Biochemist: Which surface of the target does this nanobody cover?

Structural biologist: A stretch of helix and the neighboring loops on the YozE SAM-like domain-containing protein from Aerococcus christensenii. The structures and outcomes we discuss are all model-based predictions, untested by experiment.

Biochemist: Here is the target: MVLRPFYQYVQKYRNPSAQHPTAVEELAELIYLDGDFPKSSTEFHQLSDYIELNSRYSHFVGTFDDVWKAYLNND

And the starting nanobody: QVQLVESGGGLVQAGGSLRLSCAASGSTFNIAFMGWYRQAPGKQRELVAAIYRSGLIDYADSVKGRFTLSRDNAKNTVYLQMNSLKPEDTAVYYCNVLAGGDYWGQGTQVTVSS

Computed backbone of the complex, before any changes:
Amino acid sequence: MVLRPFYQYVQKYRNPSAQHPTAVEELAELIYLDGDFPKSSTEFHQLSDYIELNSRYSHFVGTFDDVWKAYLNND
Amino acid sequence: QVQLVESGGGLVQAGGSLRLSCAASGSTFNIAFMGWYRQAPGKQRELVAAIYRSGLIDYADSVKGRFTLSRDNAKNTVYLQMNSLKPEDTAVYYCNVLAGGDYWGQGTQVTVSS
Repeated sequence: MVLRPFYQYVQKYRNPSAQHPTAVEELAELIYLDGDFPKSSTEFHQLSDYIELNSRYSHFVGTFDDVWKAYLNND
Repeated sequence: QVQLVESGGGLVQAGGSLRLSCAASGSTFNIAFMGWYRQAPGKQRELVAAIYRSGLIDYADSVKGRFTLSRDNAKNTVYLQMNSLKPEDTAVYYCNVLAGGDYWGQGTQVTVSS
């Protein structure tokens, strides 16, 4: 089975017009707009390292882990 | 498209203060992130302070308690109040805005003399 890239998967959580976005909605929009994000990756370690080493995402490490669990269950 | 206008940099003595501003205009109704990065010669660009759509504000540890970020939502403008400046704060400061795209200001030089 071929996994969609995580970048593509996470787009379903975007809500760019929300005035009070959830953490998942915020993370999805940050990823969408991040031109350096590894857009073809399906690899947890690559994406987890990217998230943990990028200051823009410092408040979203737990949120990323939760979305990753959803990705594994739904892709 | 989003246009960014930065102002407020300059030369200041150690212990002094500066206030940077970054005004975003154009397609700005979906701003996800507004923040300031800085880059000193020979160093990597680092996040200094940022405000997210939710209102969450983050600061680099090196500036906590000295720098204050604020936002005027009506003007889509962020301000960085920099107090108790140190020579180590010398850098080019760049405004970054995520709003349907990833936009960067031209940079403004901040120089702190001892």

Numbering runs sequentially along each chain, without an antibody scheme. How would D58I, in the binder's CDR2, change the interaction?

Structural biologist: It is predicted to strengthen it. Aspartate hydrogen-bonds to target S58 and H59 and rests against H59. Isoleucine keeps only the packing, while binder R53 and S54 gain contacts with target E26. A nonpolar neighbor for the histidine may let the loop settle better. This mutant becomes the incumbent, the design that further swaps build on.

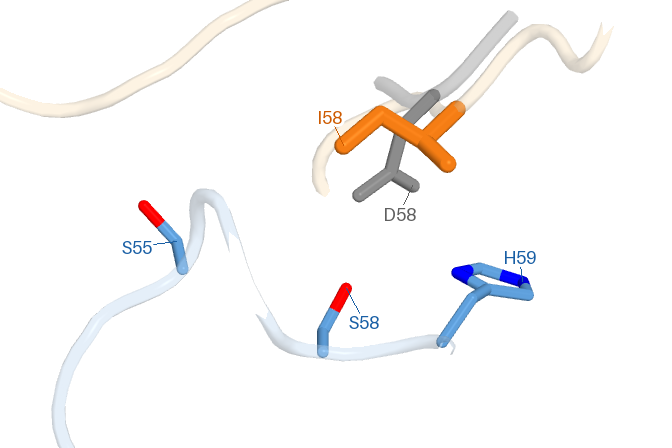
D58I beside target S55, S58 and H59, with the old side chain gray, the new one orange and target residues blue. Dashes in these pictures mark polar contacts in a single prediction; the description keeps to bonds found in a majority of the models.

Biochemist: Do F29S and F33L, in CDR1, improve recognition?

Structural biologist: No, predicted recognition worsens. Serine loses F29's faint contact with target S17. Leucine still meets target L30 and R56, though binder S54 stops packing against target E26. Either ring could be helping to seat the binder, and this pair cannot tell us which.

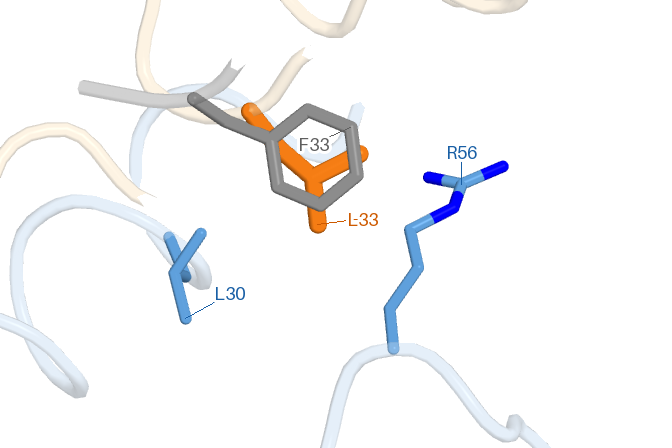
F33L with target L30 and R56.

Biochemist: Do Y52S in CDR2 and G101E in CDR3 compromise binding relative to the incumbent?

Structural biologist: Yes, severely, in the prediction. Binder Y52 lies against target L30 and F60 and hydrogen-bonds to the backbone of R56, whereas binder G101 only grazes target L33. The mutant cannot be placed reliably. Losing the ring is a plausible cause, but the glutamate may contribute.

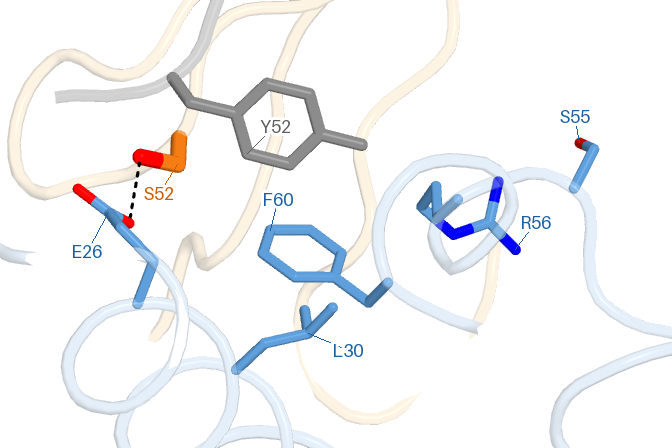
Y52S with target L30, R56 and F60.

Biochemist: How would Y52I alone change the interaction?

Structural biologist: It is expected to weaken it greatly, leaving no trustworthy binding arrangement. Hydrophobicity alone seems insufficient: branched isoleucine offers neither tyrosine's flat ring for target L30 and F60 nor its hydroxyl.

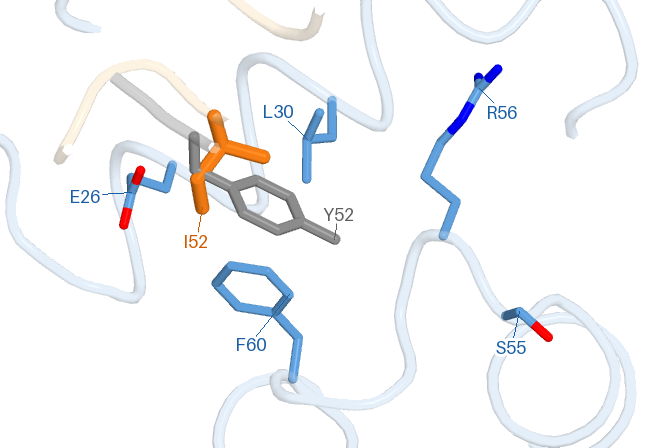
Y52I with target L30, R56 and F60.

Biochemist: Do F33Y and Y52R confer better recognition?

Structural biologist: No, computed recognition is far worse, and the new contacts are uncertain. Both original rings lean on target L30. An added hydroxyl and a positive charge may suit that nonpolar patch poorly, though their effects cannot be separated.

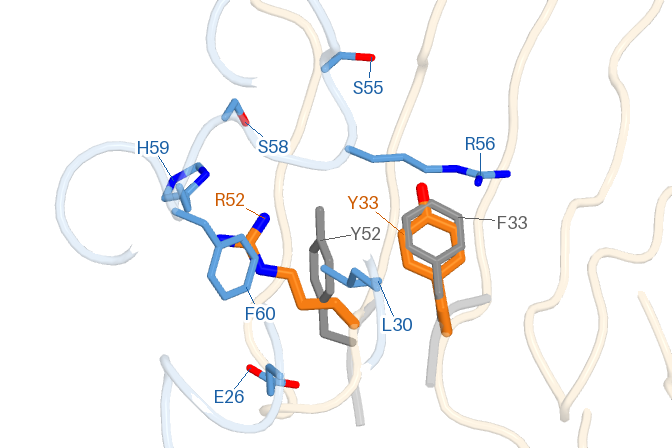
Y52R and F33Y laid onto the incumbent's pose, with target L30, R56 and F60.

Biochemist: Does Y52F compromise binding?

Structural biologist: Yes, predicted binding weakens. Phenylalanine preserves the packing against target L30 and F60 but loses the hydrogen bond to the R56 backbone. The setback is smaller than with isoleucine, which suggests that ring and hydroxyl each contribute.

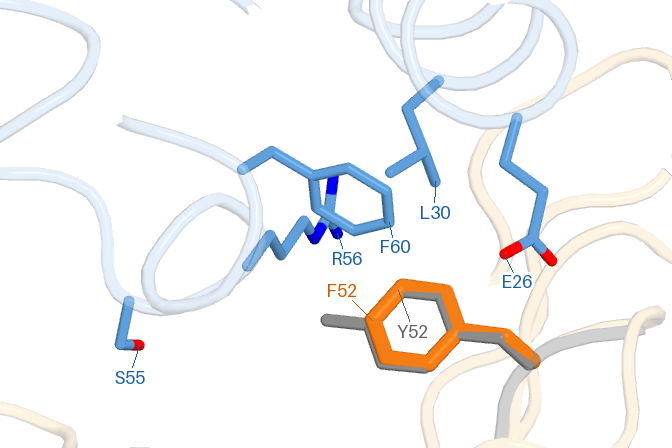
Y52F with target L30, R56 and F60.

Biochemist: What would Y52F together with I58D do to the interaction?

Structural biologist: It is predicted to weaken it sharply, with no dependable placement on the target. The pair removes the hydroxyl that reaches target R56 and restores aspartate beside target H59. Each choice is unfavorable separately, so the costs probably compound.

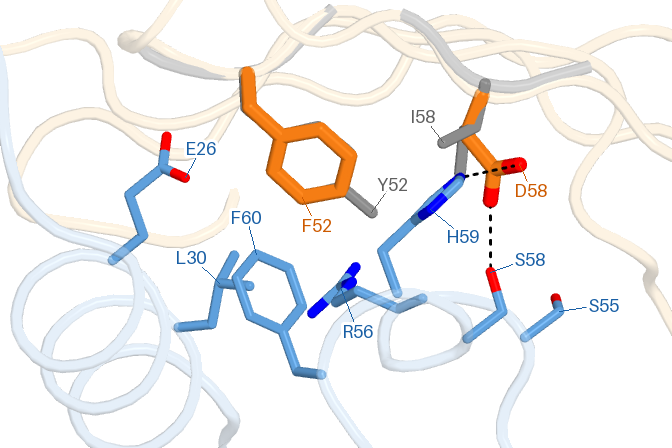
Y52F and I58D with target R56, S58, H59 and F60.

Biochemist: Do N30S and Y52A improve recognition?

Structural biologist: No, modelled recognition falls steeply. Binder N30, in CDR1, sits against target P16, but the mutant's geometry is too uncertain to say what serine does. Alanine's methyl could hardly span target L30 and F60 as tyrosine does, so I suspect that swap, without excluding the other.

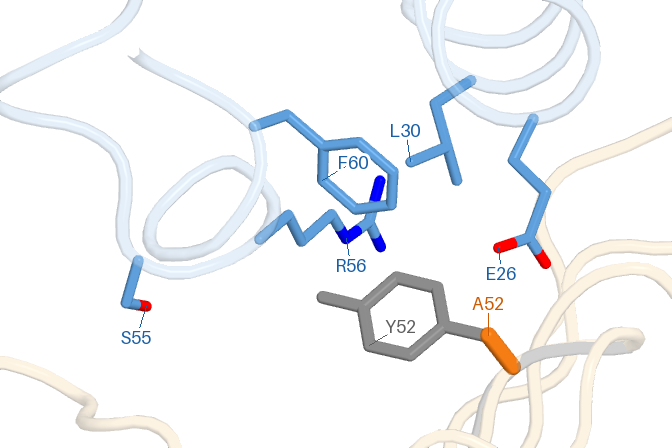
Y52A laid onto the incumbent's pose, with target L30, R56 and F60.

Biochemist: Do R53M in CDR2 and L98K in CDR3 compromise binding?

Structural biologist: Yes, expected binding is weaker, and the nanobody sits differently. Binder R53 hydrogen-bonds to the backbone of target N15 and P16, lies along P16 and P21, and reaches E26 through its own backbone. Methionine holds no lasting contact. Binder L98 rests on target R56, whereas lysine merely brushes target N15. Lost hydrogen bonds or repulsion between lysine and target R56 could each explain the shift.

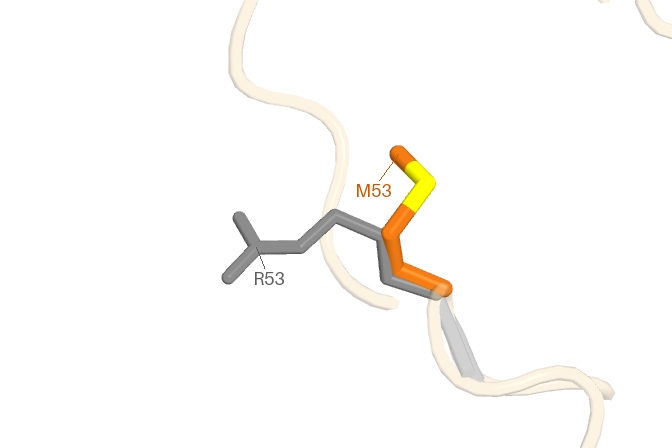
R53M with the old binder laid onto the new pose, where no target residue is near enough to draw.

Biochemist: How would F29L change the interaction?

Structural biologist: It would weaken it, by prediction. The glancing contact with target S17 disappears, which hardly explains the result. Binder S54 and I58 also lose their packing against target E26 and H59, respectively, so phenylalanine may support the binding loops indirectly.

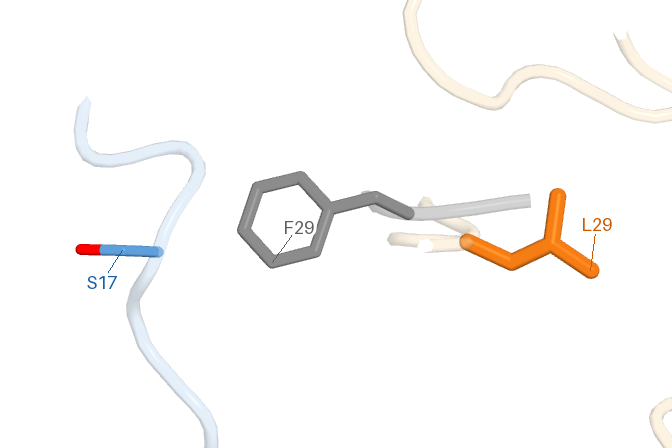
F29L with target S17.

Biochemist: Do N96W and A99M, in CDR3, confer improved recognition?

Structural biologist: Yes, predicted recognition improves. Asparagine's hydrogen bond to target R56 gives way to a light touch from tryptophan, and methionine just reaches target L33, where alanine has no stable contact. Binder F33 moves from target R56 onto E26, E29 and L33, while binder S54 and L98 lose packing. These mixed changes don't clearly explain the gain or credit either swap. Both enter the incumbent.

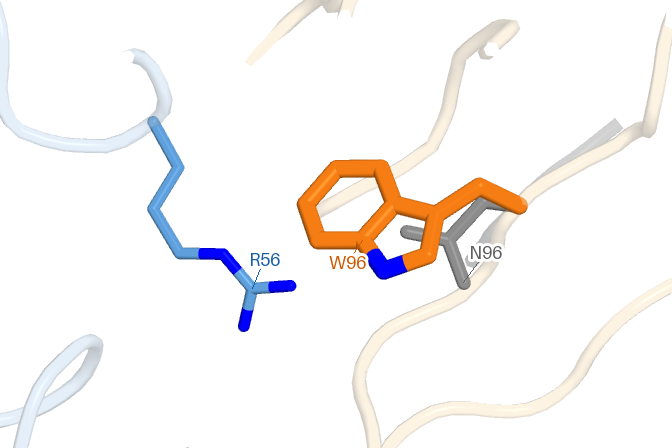
N96W with target R56.

Biochemist: Do Y52W and D102E compromise binding relative to this incumbent?

Structural biologist: Yes, computed binding suffers badly, and no credible arrangement emerges. In the incumbent, Y52 fits against target E26, R56 and F60 and retains its hydrogen bond. Binder D102, in CDR3, forms a salt bridge with target R56 near the like-charged target D36. A bulkier ring or a longer acid might upset that fit.

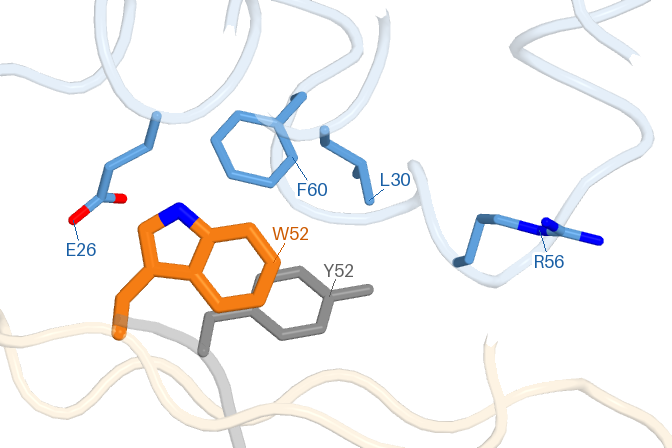
Y52W with target E26, L30, R56 and F60.

Biochemist: How would Y52T with D102N change the interaction?

Structural biologist: It is expected to weaken it drastically. The new contacts cannot be read with confidence, but threonine lacks tyrosine's ring and reach, and neutral asparagine cannot form the salt bridge to target R56. Any relief of repulsion from target D36 apparently fails to compensate.

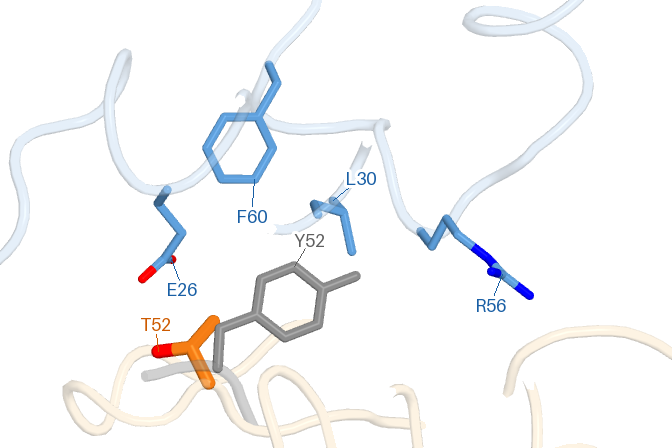
Y52T laid onto the incumbent's pose, with target E26, L30, R56 and F60.

Biochemist: Do L56I in CDR2 and W96N improve recognition?

Structural biologist: Yes, modelled recognition improves. Leucine contacts target H59 and F60, while isoleucine keeps only H59. The restored asparagine hydrogen-bonds to target R56 again, and binder F33 returns to that arginine from target E26, E29 and L33. Binder Y52 adds packing against target H59, and binder N30 gains a hydrogen bond to the target's P16 backbone. Those polar contacts may help, though neither swap is isolated. This becomes the incumbent, retaining I58 and M99.

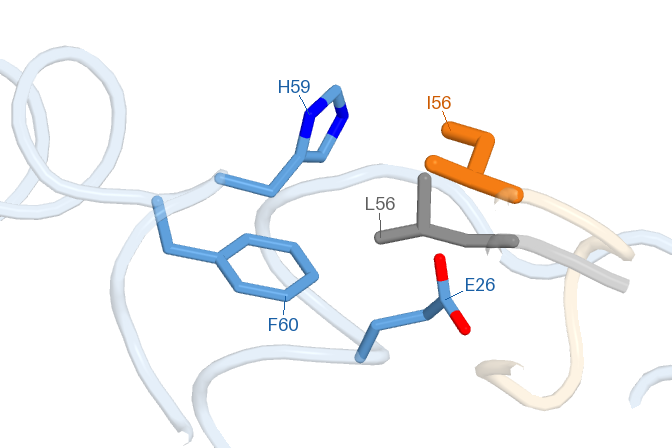
L56I with target E26, H59 and F60.

Biochemist: Does N30Y compromise binding?

Structural biologist: Yes, it is predicted to. Tyrosine lies against target S17 but gives up asparagine's hydrogen bond to the P16 backbone. A compact polar group seems a better match for this loop than a large ring.

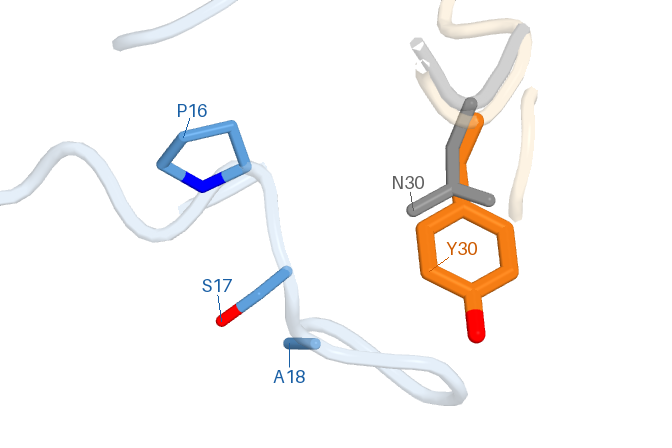
N30Y with target P16, S17 and A18.

Biochemist: How would Y52T with N96F change the interaction?

Structural biologist: The prediction is a much weaker interaction, with the binder's position unresolved. Binder Y52 and N96 both hydrogen-bond to target R56, and the tyrosine also nestles against target L30, H59 and F60. Threonine is probably too short to substitute, and phenylalanine's side chain cannot supply asparagine's bond.

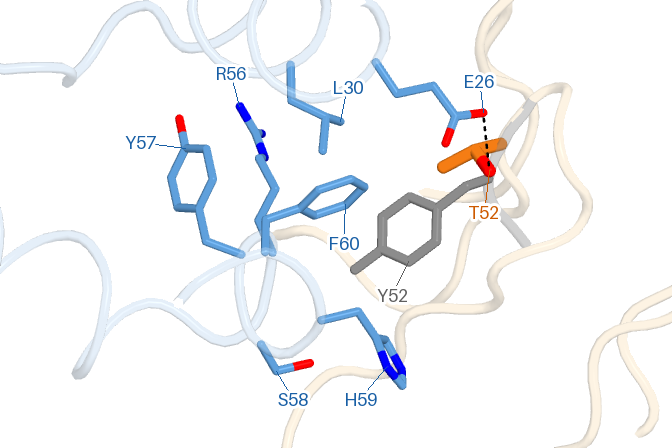
Y52T with target L30, R56, H59 and F60.

Biochemist: Which design comes out best overall?

Structural biologist: The incumbent carrying L56I, D58I and A99M. Its predicted binding is far better than the starting design's, with moderate confidence in the interface.

Its sequence is: QVQLVESGGGLVQAGGSLRLSCAASGSTFNIAFMGWYRQAPGKQRELVAAIYRSGIIIYADSVKGRFTLSRDNAKNTVYLQMNSLKPEDTAVYYCNVLMGGDYWGQGTQVTVSS

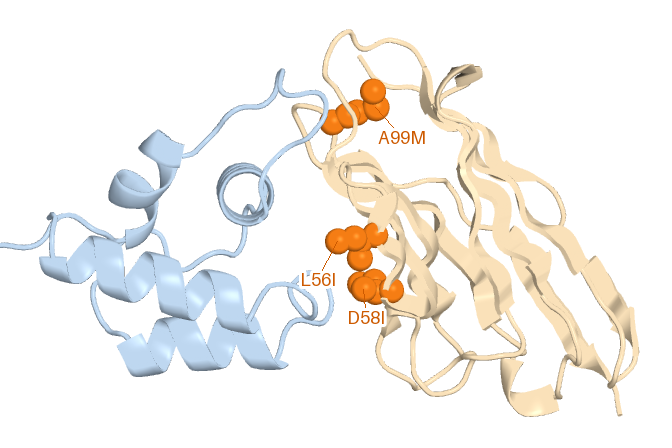
The whole final complex, with the target pale blue, the binder pale orange and side chains that differ from the start as orange spheres.

Biochemist: So what does this target want from a binder?

Structural biologist: The predictions favor tyrosine at binder position 52, with its ring against target L30, H59 and F60 and its hydroxyl at the R56 backbone. The binder surrounds that arginine with nonpolar F33 and L98, a hydrogen bond from N96 and a negative charge from D102. Polar binder residues N30, R53 and S54 engage the target's P16 to P21 loop and E26, and framework L47 covers target S55.

They also favor isoleucine over aspartate at binder position 58, while I56 and M99 are supported only as parts of pairs. They argue against replacing binder Y52, even with another aromatic, shrinking F29, putting a bulky ring at position 30, or combining R53M with L98K.